# A minibinder against a type IV Mrr restriction endonuclease protein from Gordonia

Target, a restriction endonuclease type IV Mrr domain-containing protein (possibly one domain of it): MRKFRRVAEVDVVNGRGGDGGVDVSVTYPDGRLVIYQLKYYPEGMSGGFVGRRDKVKKSFVRAVKEQEPHEWVLVAPCSNFTTPEKGYIRRLPEAFTPAGKRRPTVGWMGRAELNQMLIDYPEVDRWLTLNHYRRTRQIFEQEQTAAQRLEC

Starting binder: SEKNEKFYEALKKAMEKLEEVDEADPEDEEEYEELLDEEEELIKELNEALKEAELSIEVATIIYDLIALLYIKLYFRRPGVFGIPPPAFFRQ

All structures and outcomes here are computed, with each effect inferred by comparing predicted interfaces rather than measured.

## The binder's tail and the target's strands

Round 1 changes the binder's glutamate 58 to lysine and proline 85 to isoleucine. Glu58, in helix 3, has no steady contact, and Pro85, in the tail loop, grazes the target's Tyr40. In this variant, the predicted hold on the target is about unchanged, so the starting binder remains the working design. Ile85 rests against the target's Tyr40 and Pro77, but as the pose shifts, the binder's Phe76 and Ile84 leave Tyr40. Gains and losses may simply cancel.

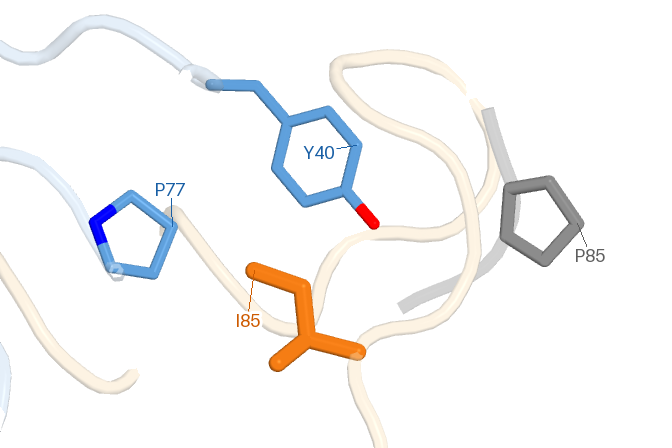
Proline 85 to isoleucine beside the target's Tyr40 and Pro77, with the old side chain gray, the new one orange and target residues blue. Here and below, any dashes link polar atoms that lie close in one sampled model; a bond that most other predictions lack is treated as absent in the text.

Round 2 changes tyrosine 71 to lysine. This helix 3 ring lies across the target's strand residues Val10, Val12 and Val24. The predicted affinity declines sharply, and the substitution is dropped. The complex cannot be modelled reliably. A flexible, charged chain is probably a poor cover for three valines.

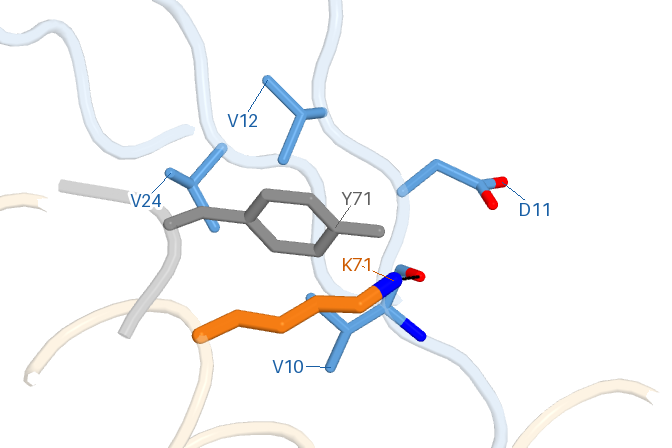
Tyrosine 71 to lysine, with the target's Val10, Asp11, Val12 and Val24.

Round 3 changes alanine 68 to glycine, in helix 3, where the methyl group meets the target's Tyr36. Once this substitution is made, the predicted interaction is severely undermined, and alanine stays. No dependable pose emerges. Glycine likely leaves a gap, and its flexibility may also loosen the helix.

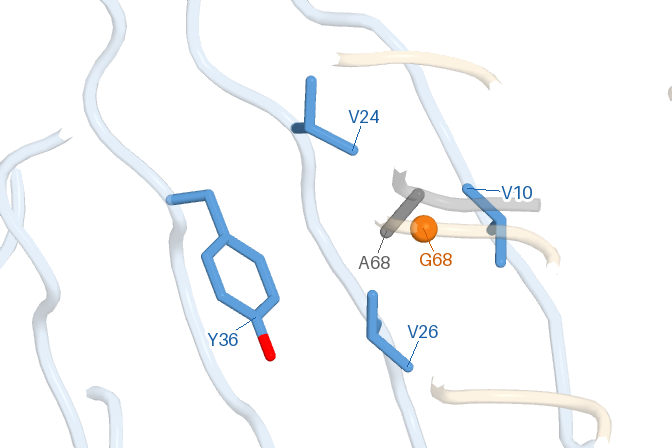
Alanine 68 to glycine, with the target's Val10, Val24, Val26 and Tyr36.

Round 4 changes lysine 51 to tryptophan and isoleucine 72 to tryptophan. Lys51, in helix 2, touches the target's Val7, while Ile72, in helix 3, nestles among its Val24, Tyr36, Leu38, Val75 and Leu114. Swapped into the working design, the pair greatly impairs predicted binding and is discarded. The binder's placement becomes uncertain. Crowding at the enclosed position 72 is plausible, though neither substitution is tested alone.

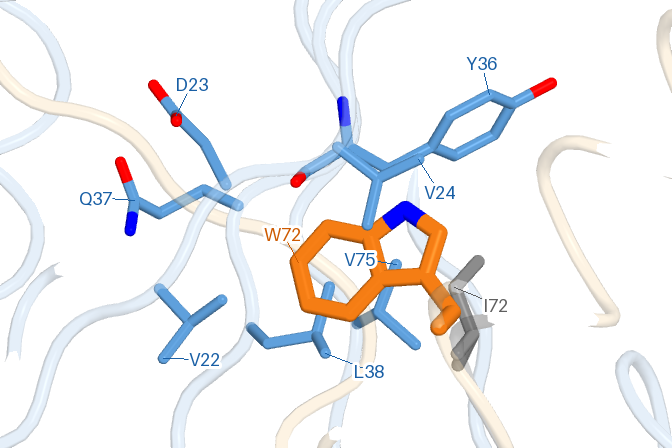
Isoleucine 72 to tryptophan, with target residues including Val24, Tyr36, Leu38 and Val75.

## The target's helices and the binder's loops

Round 5 changes tyrosine 8 to isoleucine and leucine 69 to tryptophan. Tyr8, in helix 1, brushes the target's Thr136 and Phe140, and Leu69, in helix 3, contacts its Met117. With both in place, the target is predicted to be engaged about as well as by the working design, which stands. In a shifted pose, Ile8 meets the target's Trp127 and Asn131. Trp69 touches its Met117 and Leu118 and hydrogen bonds to its Leu114 backbone. There seems to be room for a large ring here, without a net gain.

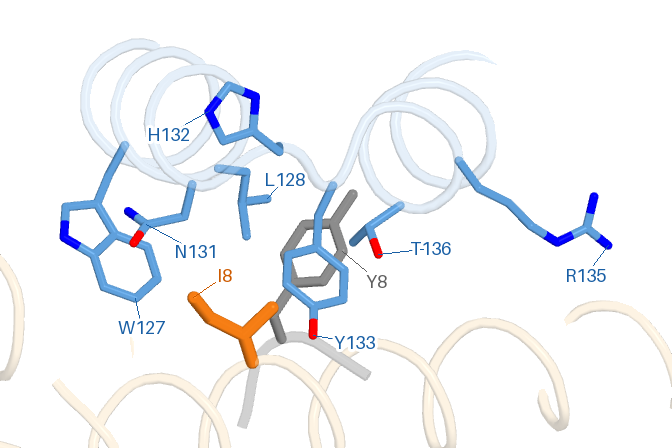
Tyrosine 8 to isoleucine, with target residues including Trp127, Asn131 and Thr136.

Round 6 changes leucine 55 to tryptophan and phenylalanine 82 to threonine, both in loops. Leu55 has no lasting contact, whereas Phe82 sits against the target's Gly20, Val22, Leu38 and Tyr40. Relative to the working design, the pair greatly weakens the predicted association and is not kept. No reliable arrangement is found. Threonine may be too small to fill the ring's place, although Trp55 could also contribute.

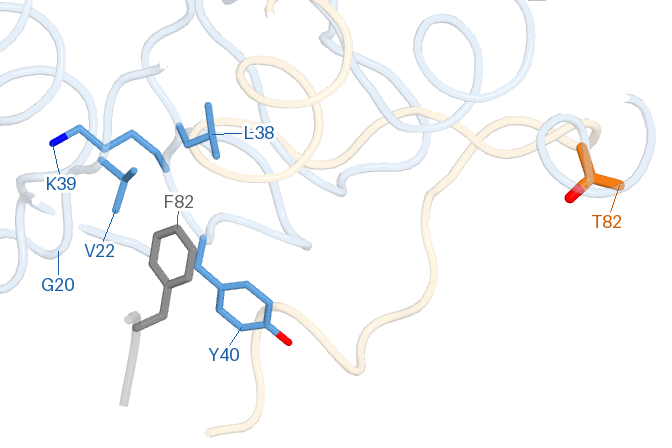
Phenylalanine 82 to threonine, with the target's Gly20, Val22, Leu38, Lys39 and Tyr40.

Round 7 changes leucine 11 to asparagine and glutamate 58 to arginine. Leu11, in helix 1, lightly touches the target's Trp127 and Leu128, and Glu58 has no steady partner. This variant's modelled hold is far weaker, and both substitutions are dropped. Its pose is uncertain. Since a positive charge at 58 is tolerated in round 1, the polar asparagine is the likelier cause, perhaps by disturbing the binder's own hydrophobic packing.

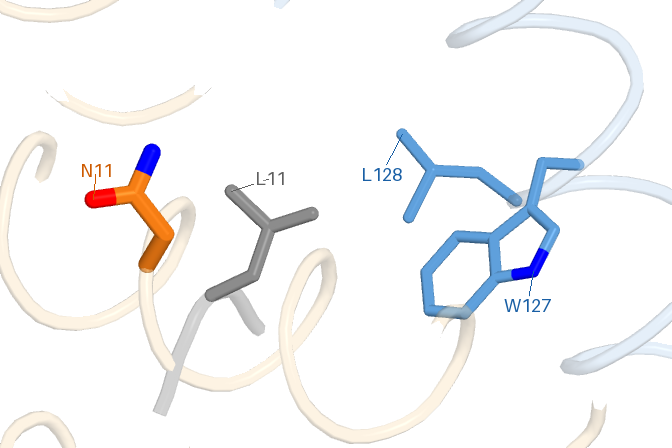
Leucine 11 to asparagine, with the target's Trp127 and Leu128.

Round 8 changes lysine 12 to glutamate, at a helix 1 position without steady target contact. The predicted affinity improves, and this variant becomes the working design. The pose shifts, but Glu12 only grazes the target's Leu128, which hardly explains the gain. The reversed charge may suit a stretch of the target that carries Arg134, Arg135 and Arg137, though no salt bridge appears.

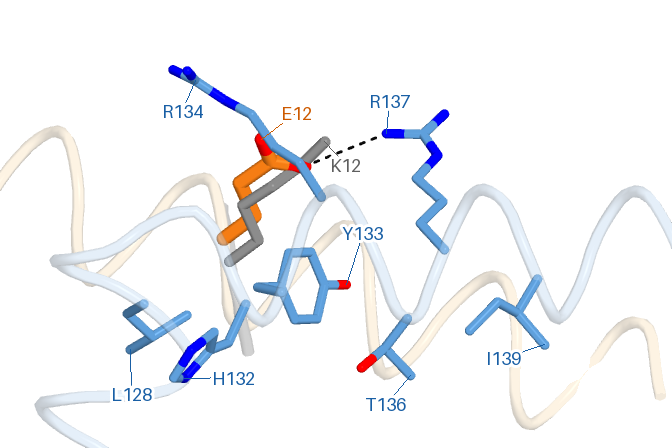
Lysine 12 to glutamate, with target residues including Leu128, Arg134 and Arg137.

Round 9 changes isoleucine 63 to glycine and lysine 73 to arginine, both in helix 3. Ile63 skims the target's Val124, and Lys73 has no regular contact. Once both are made, the predicted interaction is strengthened, and they join Glu12 in the working design. Arg73 reaches the target's Leu118, and Gly63 lies just within reach of its Trp127. The binder resettles, with its Lys51 forming a salt bridge to the target's Glu9 and its Tyr64 touching the same residue. Less bulk at 63 may permit this seating, but the credit belongs to the pair.

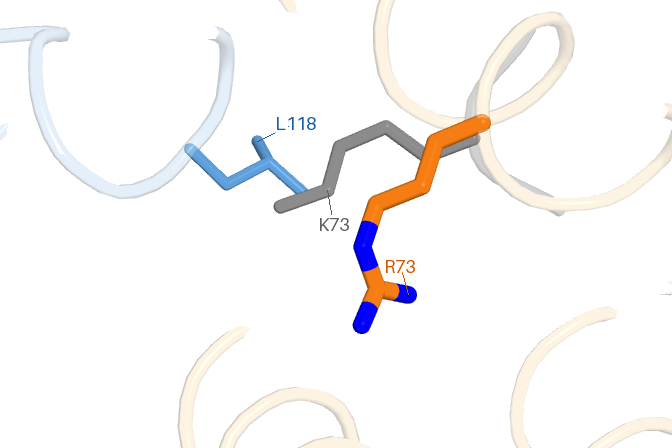
Lysine 73 to arginine, with the target's Leu118.

## Around the target's Val10, Tyr28 and Leu118

Round 10 changes asparagine 47 to glutamine. Asn47, in helix 2, touches the target's Val10 and hydrogen bonds to its backbone. Swapped into the working design, the substitution greatly impairs predicted binding and is set aside. Gln47 finds no steady partner in the shifted pose, and the binder's Lys51, Ile57 and Tyr64 lose their packing with the target's Glu9, Pro29 and Val10, respectively. In this background, the longer amide apparently fails to keep the backbone bond.

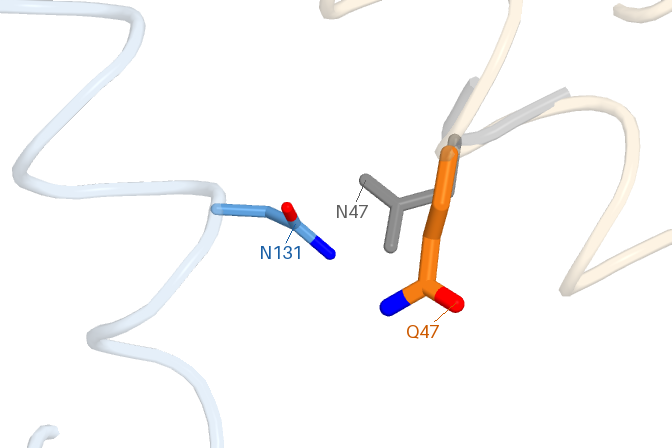
Asparagine 47 to glutamine, with the target's Asn131.

Round 11 changes arginine 73 to methionine and phenylalanine 89 to valine. Arg73 leans on the target's Leu118, and Phe89, in the tail, brushes its Arg111. With these in place, predicted engagement is far worse than for the working design, so neither is kept. No trustworthy pose results. The loss of a charge or of an aromatic ring could matter, but these modest contacts do not settle which.

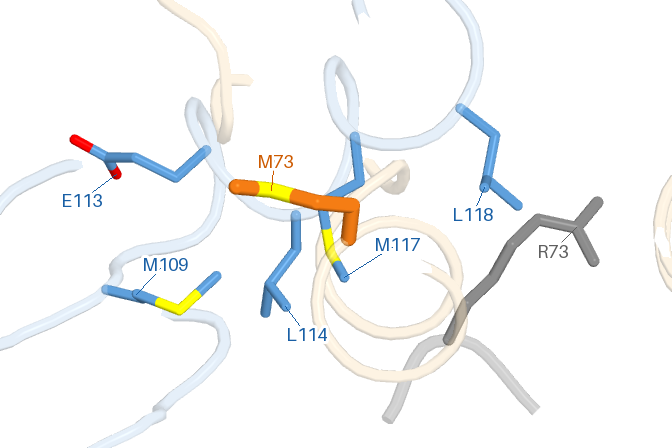
Arginine 73 to methionine, with target residues including Leu114, Met117 and Leu118.

Round 12 changes asparagine 47 to glutamine again, together with isoleucine 57 to glutamate. Asn47 bonds to the target's Val10 backbone, and Ile57, in helix 3, contacts its Pro29. Relative to the working design, the pair strengthens the predicted association, and both are carried forward. Gln47 now keeps the backbone hydrogen bond and touches the target's Glu9 and Val10, while Glu57 stays against Pro29. The binder's Met15 gains contact with the target's Leu128, and its Pro86 with Tyr40, though Tyr64 loses a hydrogen bond to the target's Ala8 backbone. Only Glu57 separates this variant from round 10, so glutamine's value appears to depend on its background. The contacts do not show why, and Glu57 is never tested alone.

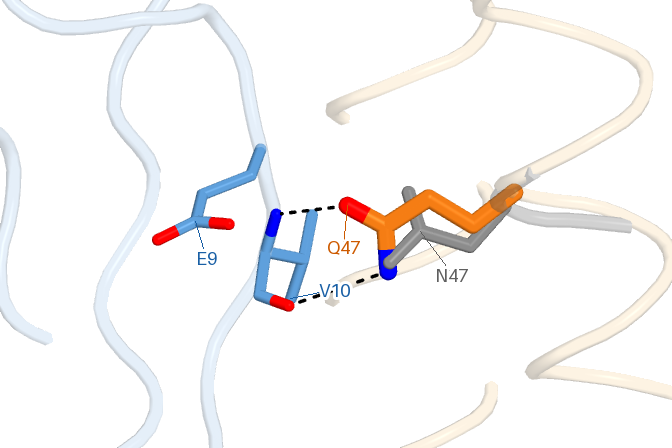
Asparagine 47 to glutamine, with the target's Glu9 and Val10.

Round 13 changes aspartate 65 to glycine. Asp65, in helix 3, rests on the target's Tyr28 and hydrogen bonds to it. The variant's predicted hold is much weaker, and aspartate stays. Gly65 makes no steady contact, and the binder's Gln47 slips off the target's Glu9. The carboxylate likely anchors the helix through the tyrosine hydroxyl, and glycine may also destabilize the helix itself.

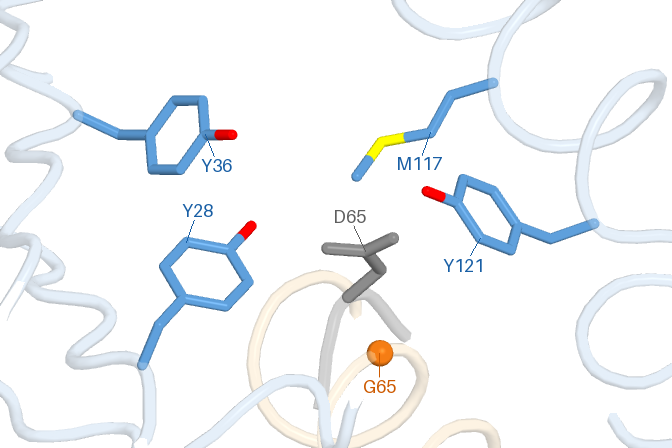
Aspartate 65 to glycine, with the target's Tyr28, Tyr36, Met117 and Tyr121.

Round 14 changes lysine 51 to arginine and alanine 68 to serine. Lys51 pairs with the target's Glu9, and Ala68 contacts its Tyr36. The predicted affinity declines, and the pair is discarded. Arg51 only grazes the target's Ala8 and Glu9, without the salt bridge, and Ser68 sits loosely by its Val10, Val24, Val26 and Tyr36. Either could be responsible, though a hydroxyl in these mostly nonpolar surroundings fits round 3 in suggesting a preference for alanine.

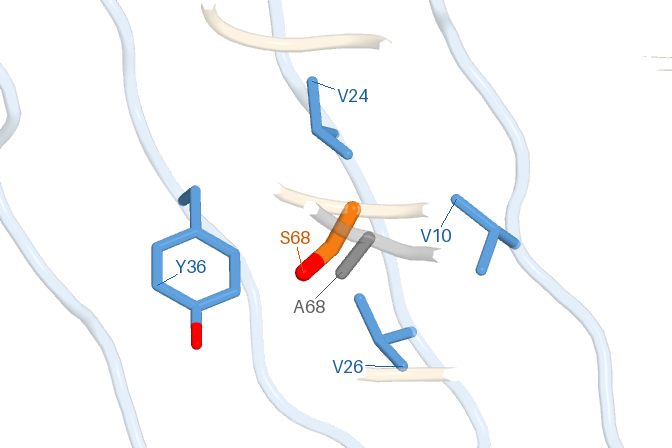
Alanine 68 to serine, with the target's Val10, Val24, Val26 and Tyr36.

## Contacts along binder helices 1 and 3

Round 15 changes glutamate 16 to lysine, in helix 1, where glutamate brushes the target's Arg135. Once this is made, the predicted interaction is roughly preserved, and the working design stands. Lys16 has no steady contact, and the binder's Met15 leaves the target's Leu128. This position seems too peripheral for its charge to matter much.

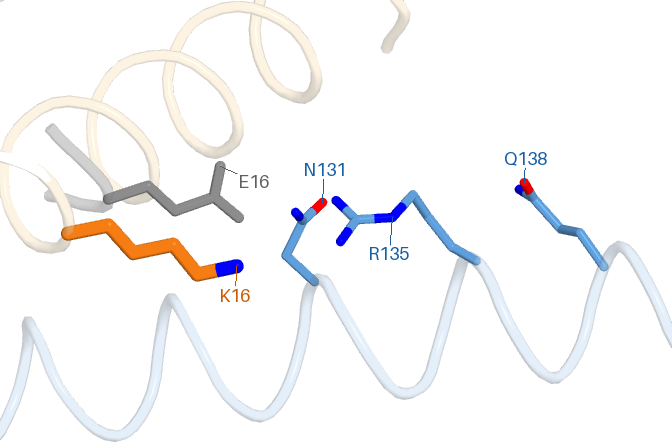
Glutamate 16 to lysine, with the target's Asn131, Arg135 and Gln138.

Round 16 changes leucine 66 to serine, in helix 3, where leucine lies against the target's Val124. Swapped into the working design, it severely impairs predicted binding and is dropped. Ser66 merely skims the target's Leu128. As the pose shifts, the binder's Tyr8 leaves the target's Trp127, and its Glu57 leaves Pro29 and approaches the like-charged Asp30. Leucine's nonpolar bulk probably helps seat the whole binder.

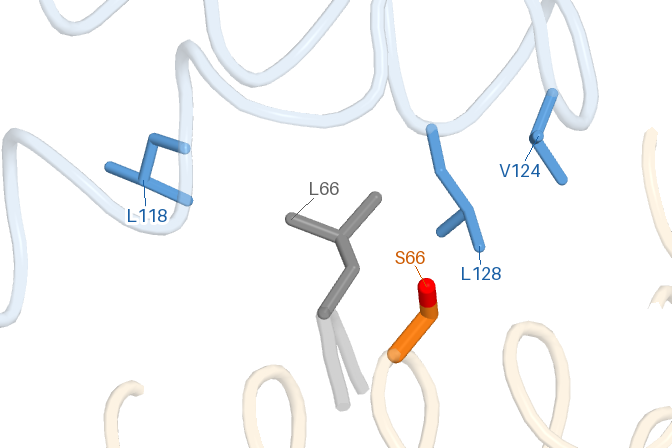
Leucine 66 to serine, with the target's Leu118, Val124 and Leu128.

Round 17 changes tyrosine 64 to phenylalanine and isoleucine 72 to methionine. Tyr64 spans the target's Ala8, Glu9, Val10, Tyr28 and Pro29, and Ile72 contacts its Val24, Tyr36 and Leu38. With both in place, predicted engagement is about equal to that of the working design, which is retained. Phe64 keeps the same partners, suggesting that the hydroxyl is dispensable. Met72 adds the target's Val75 and Met109, so a flexible nonpolar chain appears to fit.

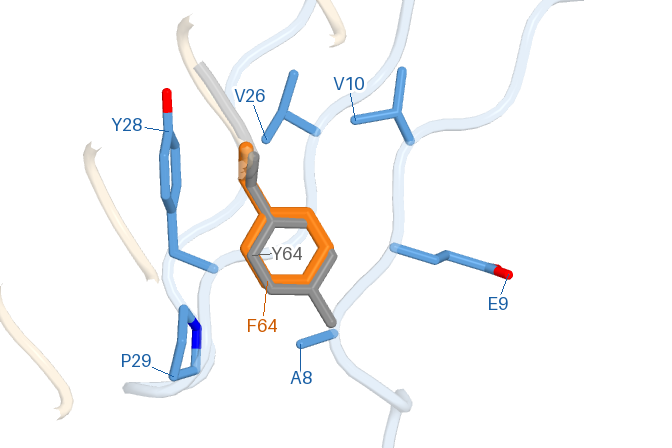
Tyrosine 64 to phenylalanine, with the target's Ala8, Glu9, Val10, Val26, Tyr28 and Pro29.

Round 18 changes leucine 69 to phenylalanine and valine 81 to leucine. Leu69 touches the target's Met117, and Val81, in the tail, grazes its Asn14 and Val22. Relative to the working design, the pair leaves the predicted association essentially unaltered and is not adopted. Phe69 meets the target's Tyr36, Met109, Met117 and Tyr121, while Leu81 remains marginal. The binder's Phe89 loses the target's Pro77 and Arg111, which may offset the added packing.

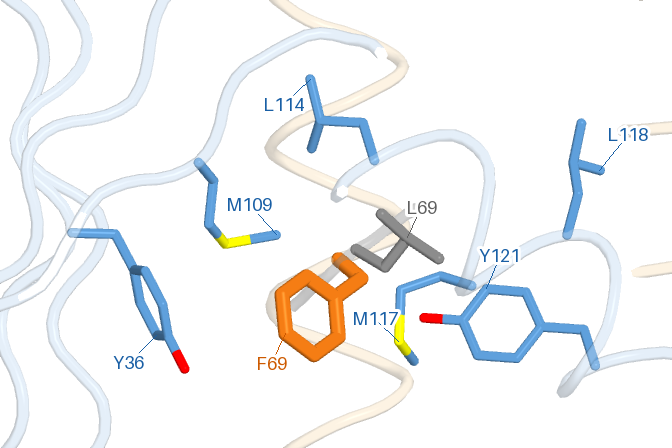
Leucine 69 to phenylalanine, with target residues including Tyr36, Met109, Met117 and Tyr121.

## What the target wants from a binder

The best design is that of round 12, carrying Glu12, Gln47, Glu57, Gly63 and Arg73. It is predicted to bind far better than the starting binder, with a confidently modelled interface.

Final binder: SEKNEKFYEALEKAMEKLEEVDEADPEDEEEYEELLDEEEELIKELQEALKEAELSEEVATIGYDLIALLYIRLYFRRPGVFGIPPPAFFRQ

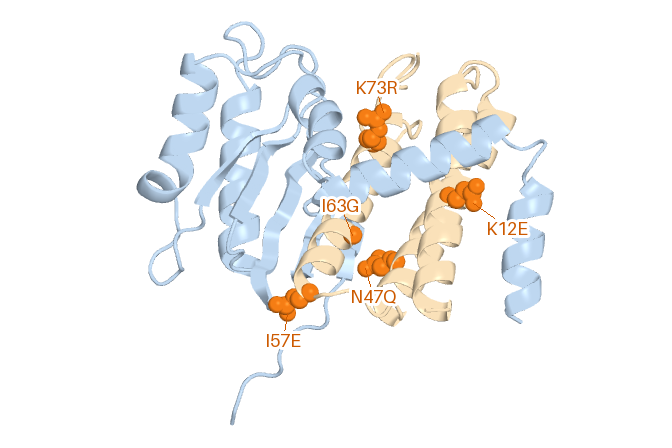
The whole final complex, with the target pale blue, the binder pale orange and side chains that differ from the start as orange spheres.

The predictions favor a largely nonpolar helix 3 fitted closely to the target. Against the target's strands, that means Tyr71 over the valines, a small alanine at 68, isoleucine or methionine at 72, and an aromatic ring at 64. Against its helices, Leu66 covers Val124, while position 69 accepts leucine or a larger ring near Met117. The binder's Phe76 and Phe82 cover the target's Leu38 and Tyr40, and its Phe7, Tyr8 and Leu11 gather at Trp127.

The favored polar anchors are Asp65 bonding to the target's Tyr28, Lys51 pairing with its Glu9, and an amide at 47 bonding to its Val10 backbone, with glutamine favored only alongside Glu57. The models also prefer glutamate at 12 and the combination of Gly63 and Arg73.

They argue against lysine at 71, serine at 66 and glycine at 65 or 68. On the less certain evidence of paired substitutions, they also disfavor tryptophan at 51 or 72, polar residues at 11, 68 or 82, and Met73 combined with Val89. Extra contacts from larger side chains do not by themselves improve predicted binding.